A binder for the bacterial CRISPR-associated endoribonuclease Cas2 faces a mixed chemical problem. The site exposes hydrophobic side chains, which favor burial, right beside charged and polar groups, which need new partners if they are to give up their water.

The target sequence is: MRLIVFFDLPVVKKRDRQEYQKFRRFLINDGYNMIQFSVYSRICNGIDGVNKHIARLNNNLPPRGSVRFLQVTEKQYSEMKFLVGSQKPQEKIIKATQLSIF

The starting design is a helical minibinder of 83 residues: SEEEALEGALRVMQAAMPLLDHAVRGYKRTDDPGERRLYLQNAEAVISFLEAKMRRPRLRERFPEFGEVAERAKRVLEEKAAQ

Predicted structure:
């Protein structure tokens, strides 16, 4: 199982930038890796691992902004287009107009 | 600046598009109830994120396509659930 966390946080004010860096440090220290701009993932060991890291995420949310997460199996993760053959997330960004087929 | 904040929001919404695409396509394709629940939860998480962004008038005016994608994704999920 993997957790994928994605977020949009304010960065205009100094306090906002401090909270942004604090949240990023939390994710890195909790075992997440950046896969795209503001998109992070980590491997979790079973459902207990997933629940543990969700609880830690909820206890470390920044005061402002949007934070969301996804739960995926390793098979589902391997099928995601943005991860194939690259560590640079911007190479896999898909525009909204390109998703009209679903 | 305000323009930089709009660009940052755009980058995150664009980064969320592969996540939405994967979840919606997976929801339509899978026969496994457990996988279907995860695909649905994941699609709903991205849709909720996009809807929250579209409540900001400047984002809605500047980048309305993300609201349109969220609405289309909701219709696709509802149509599949009715089958």

All structures and binding outcomes here are computed predictions, not measurements, and experiments would have to confirm them.

The binder's first helix runs past target F37, F6, L70 and M80, while its second crosses strands bearing target F6, D8, S66 and R68. Its fourth helix helps hold the target's terminal F102. Mutations always refer to the binder, and each candidate is made from, and compared with, the best design so far.

The first candidate, R11V/M17Q/R25F/A45W, is far less likely to bind, by the model. No reliable complex emerges. Binder R11 originally rests on target F37, while M17 and R25 make little contact. Binder A45 sits just off target F6, R68, F69 and L70, where tryptophan may be too bulky, although any of the four mutations could be responsible.

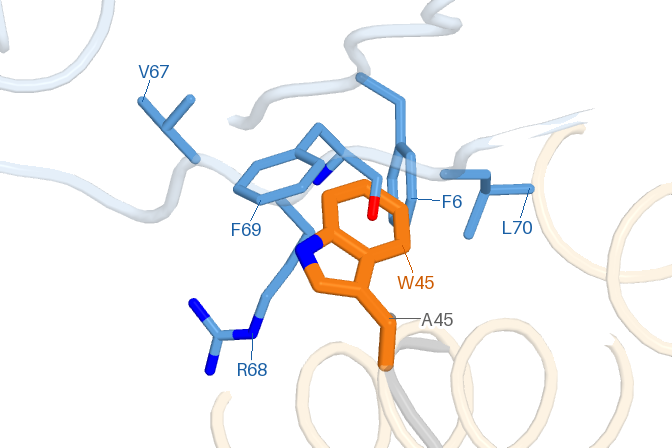
A45W, overlaid on the earlier design's pose near target F6, R68, F69 and L70, with the old side chain gray, the new one orange and target residues blue. Only one of the repeated predictions is pictured each time, with dashes for its possible hydrogen bonds; some don't hold up in repeat predictions, and the text doesn't count them.

G8Y/V69F gives a predicted gain and becomes the best design so far. In the first helix, glycine 8 hardly reaches the target, whereas tyrosine lies against target V11 and F37 and hydrogen-bonds to the backbone of target L9. In the fourth helix, the new phenylalanine meets target K95. Both rings plausibly cover additional surface, but their contributions cannot be separated.

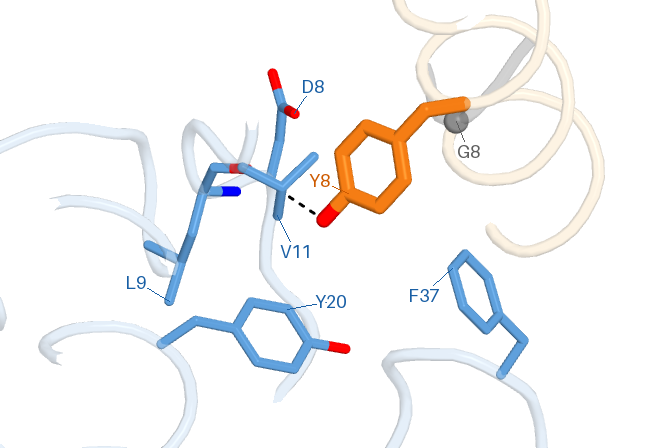
G8Y beside target D8, L9, V11 and F37.

With Y8I/S48I/A52V/E65L, the model predicts a large loss. Isoleucine 8 still touches target V11 but gives up target F37 and the backbone hydrogen bond. Isoleucine 48 cannot reproduce the serine's hydrogen bond to target R68, and neither binder V52 nor L65 finds a lasting partner. Binder F49 also loses part of its seat. Nonpolar side chains may be poor neighbors for the target's arginine.

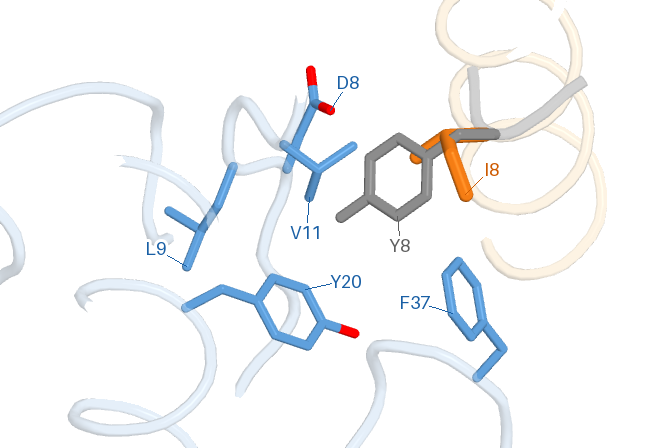
Y8I near target L9, V11 and F37.

R11K is predicted to be tolerated, with no clear gain, and is not kept. Lysine leans on target F37 as arginine does. Both have a long hydrocarbon stem and a positive tip, which suggests that this contact does not need arginine's guanidinium group.

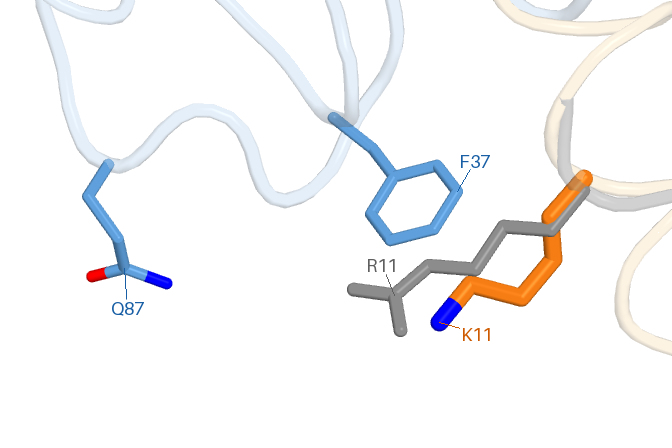
R11K beside target F37 and Q87.

The candidate L19I/E65D is predicted to be severely damaging. The model cannot place it dependably. Before the change, binder L19 nestles among target F6, V39, L70 and M80, whereas E65 has no regular partner. Isoleucine branches closer to the backbone than leucine and may fit this hydrophobic pocket poorly. Aspartate could also weaken the fourth helix, so the cause remains uncertain.

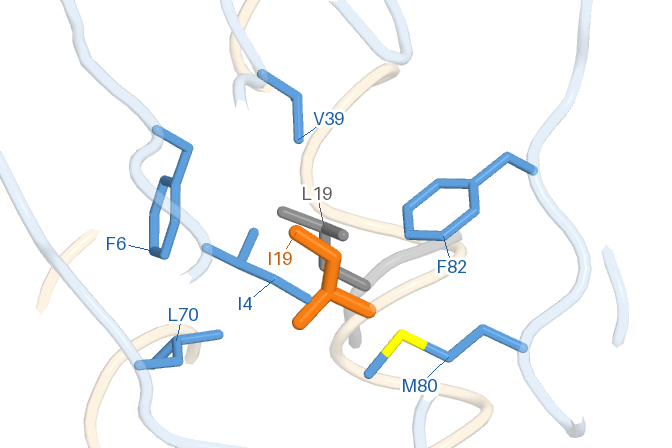
L19I among target F6, V39, L70 and M80.

Y8E/F49L/E65I/F69N is also much less likely to bind, by the model. Its binding mode is unresolved. Three aromatic side chains disappear together, including binder F49, which spans target F6, F7, D8, S66 and R68. Leucine may cover that stretch less well than a flat ring, but the accompanying mutations prevent a firm attribution.

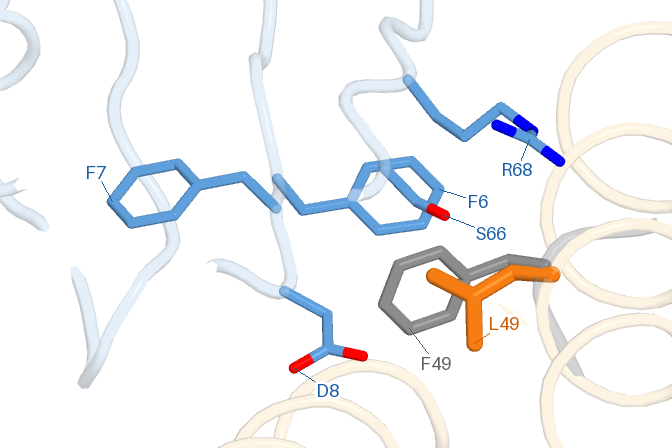
F49L, overlaid on the earlier design's pose beside target F6, F7, D8, S66 and R68.

L20H/A45E brings a large predicted loss. The new contacts look attractive: glutamate 45 forms a salt bridge with target R68, and histidine 20 hydrogen-bonds to the backbone of target S100. Yet the binder shifts, giving up the contact of L20 with target F102 and that of V46 with target F6. The new polar bonds apparently do not repay the disturbed hydrophobic fit.

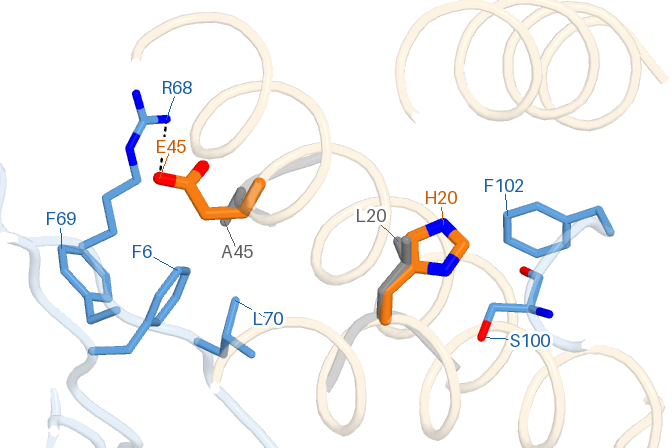
A45E and L20H with target F6, R68, L70, S100 and F102.

A52E is predicted to bind more tightly and joins G8Y/V69F in the best design so far. Alanine in this second-helix position only grazes target R68. Glutamate reaches far enough to form a salt bridge with it and a hydrogen bond with target S66. Because the mutation stands alone, the gain belongs to it, probably through a carboxylate that suits both partners.

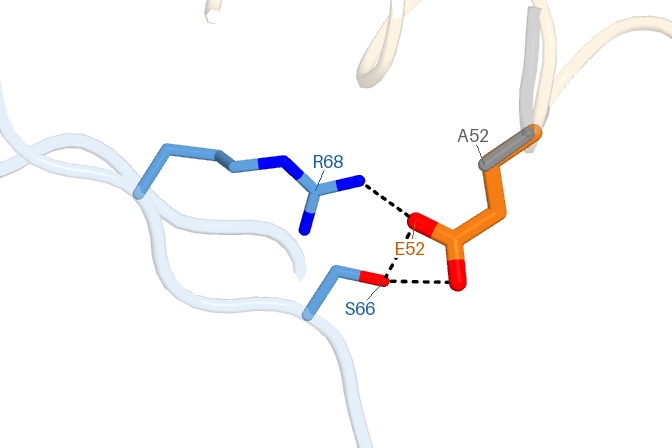
A52E with target S66 and R68.

L19W leaves predicted binding about the same and is set aside. The indole retains leucine's contacts with target L70 and M80, trades target F6 and V39 for I4, I35, Y77 and V84, and hydrogen-bonds to target Q36. The pocket seems to accept a large ring, although contacts lost by binder F49 and K53 may offset the benefit.

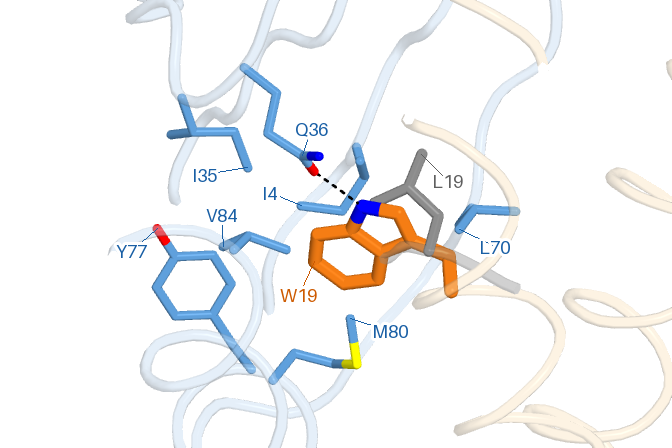
L19W among target I4, Q36, L70, Y77 and M80.

Q14E is neutral in the model, so glutamine stays. In the first helix, binder Q14 touches target P89, while glutamate only brushes target I93. The new charge finds no salt bridge, and this peripheral contact appears to matter little.

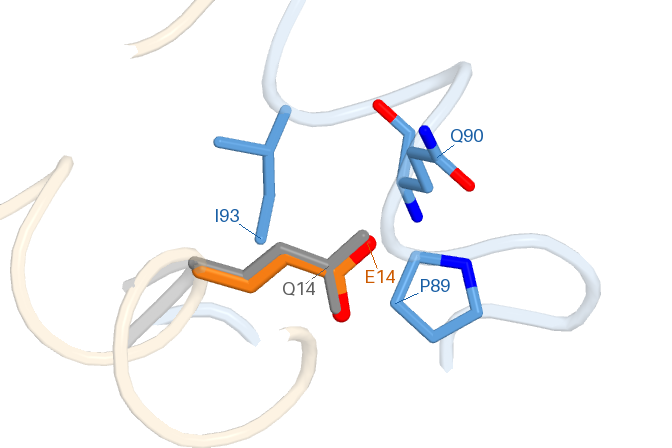
Q14E near target P89, Q90 and I93.

The pair R11S/S48G is predicted to bind far more weakly. Serine 11 still meets target F37 but no longer reaches target P89. Glycine 48 loses the hydrogen bond to target R68 and may loosen the second helix. Both replacements of binder S48 thus accompany large losses, which suggests a role for its hydroxyl without isolating it.

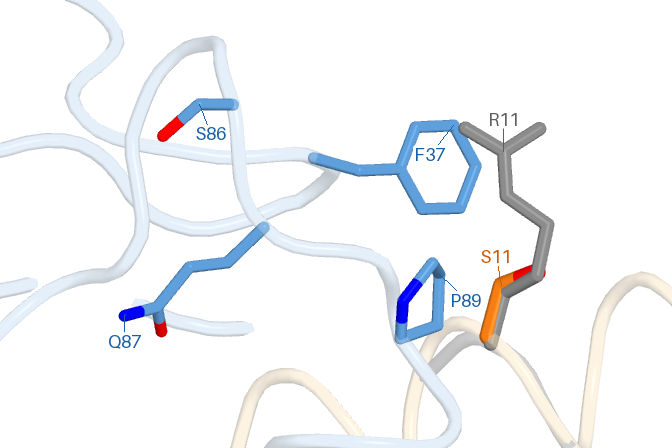
R11S near target F37 and P89.

For Y8A/L38R, the outcome is a steep predicted loss. The model finds no convincing arrangement of the two chains. Alanine lacks the ring that meets target V11 and F37, while arginine brings a long, charged side chain to the second helix near target M1, Q71, T73 and Q76. Without new contacts to inspect, neither mutation can be singled out.

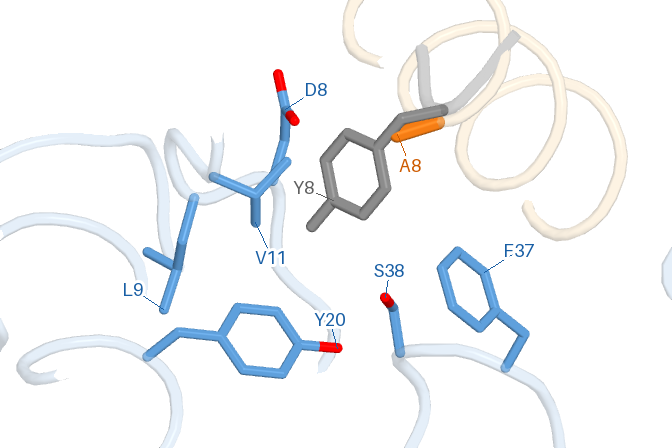
Y8A, overlaid on the earlier design's pose near target L9, V11 and F37.

Y39M/F49W is predicted to be highly damaging. Methionine 39 preserves the contact with target Q76. Tryptophan 49 keeps target F6, D8 and R68 but loses F7 and S66. The larger ring may sit less snugly on the strands, though these modest contact changes do not fully explain so large a loss.

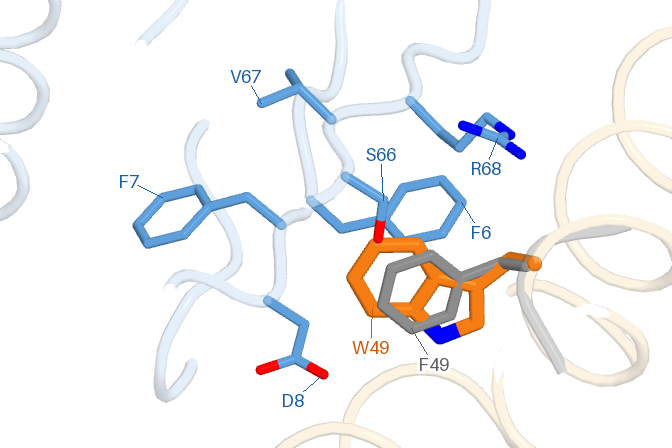
F49W beside target F6, D8, S66 and R68.

A5E makes no appreciable difference to predicted binding and is not adopted. Near the start of the first helix, glutamate turns alanine's glancing approach to target V12 into a steady contact. Its carboxylate gains no hydrogen bond there, which may explain why the extra reach brings no benefit.

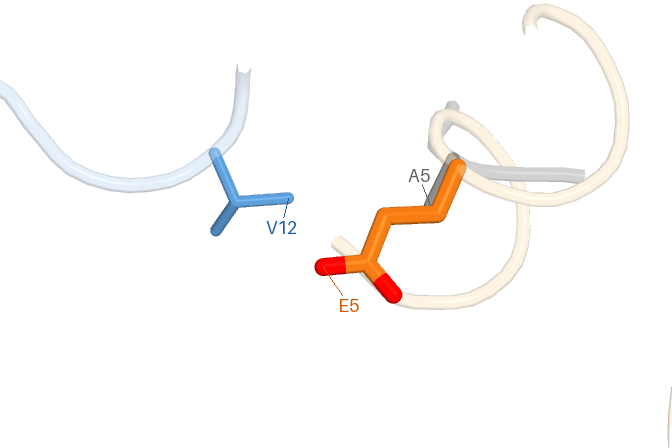
A5E next to target V12.

By the model, K28M/E35K/F49Y/R72K is far less likely to bind. No trustworthy complex is obtained. In the best design so far, binder K28 has no stable contact, E35 has a backbone-mediated hydrogen bond with target Q76, and R72 lies against target F102. Tyrosine adds a hydroxyl to the closely surrounded ring at binder position 49. Every replacement of that phenylalanine accompanies a large loss, though always alongside other mutations.

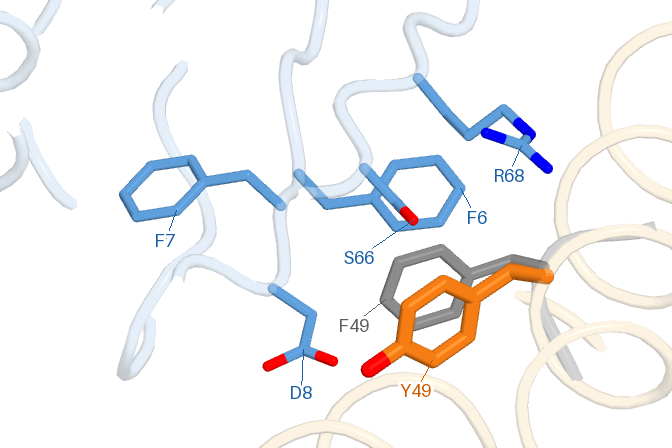
F49Y, overlaid on the earlier design's pose beside target F6, D8, S66 and R68.

The combination A5E/Y8G/L19W/H22Q is predicted to be advantageous and becomes the best design so far. The binder shifts, and its E5 now touches target P10 and V12 and hydrogen-bonds to the backbone of target V11 and V12. Binder W19 settles among target I4, L70, V72, Y77 and M80. Glutamine 22 keeps histidine's contacts with target Q76 and M80, including the hydrogen bond to the backbone of the former.

The return to glycine 8 surrenders the tyrosine's contacts, showing that this ring is dispensable here. Since A5E and L19W are each neutral alone, one plausible reading is that removing the ring lets the first helix settle where both can help. H22Q may contribute too, and the gain belongs to the set.

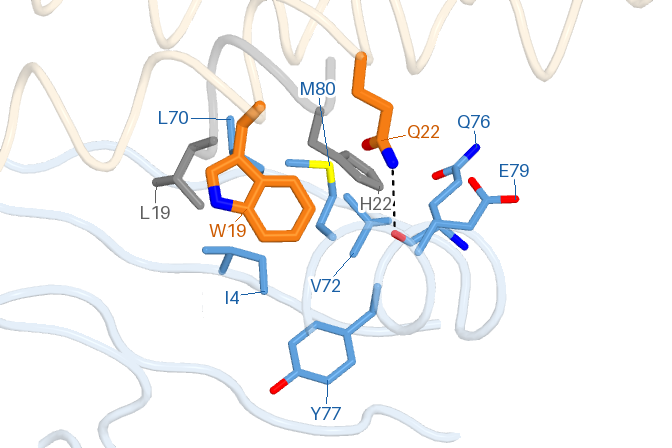
L19W and H22Q with target I4, L70, V72, Q76, Y77 and M80.

This candidate is the best overall and is predicted to bind far more tightly than the start, with a confidently modelled interface. It carries A5E/L19W/H22Q/A52E/V69F, and its F69 now rests against target T97.

Its sequence is: SEEEELEGALRVMQAAMPWLDQAVRGYKRTDDPGERRLYLQNAEAVISFLEEKMRRPRLRERFPEFGEFAERAKRVLEEKAAQ

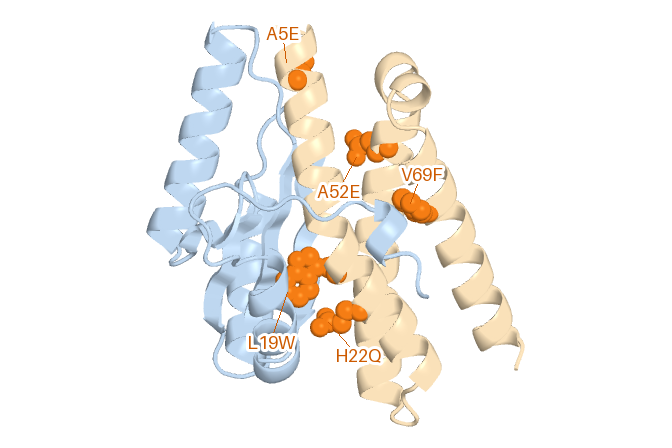
The whole final complex, with the target pale blue, the binder pale orange and side chains that differ from the start as orange spheres.

For this target, the predictions favor a hydrophobic center with well-placed polar edges. Binder position 19 suits leucine or tryptophan against target L70 and M80, and position 49 favors phenylalanine across target F6, D8, S66 and R68. Binder V12 and V46 help cover target F6, while binder L20, V24, R72 and A73 surround target F102. At binder position 11, arginine or lysine serves against target F37.

The clearest single predicted gain comes from glutamate at binder position 52, paired with target S66 and R68. Nearby, the favored designs retain binder S48 for target R68 and K53 for target D8. At the end of the site, either binder Y8 or, in the final combination, E5 with G8 supplies hydrogen bonding to the backbone of the target's loop.

With less certainty, because these mutations come in groups, the predictions disfavor bulk or charge at binder position 45, isoleucine at 19, a polar residue at 20, and replacement of binder S48 or F49. They favor added contacts that leave the existing hydrophobic fit and polar partnerships intact.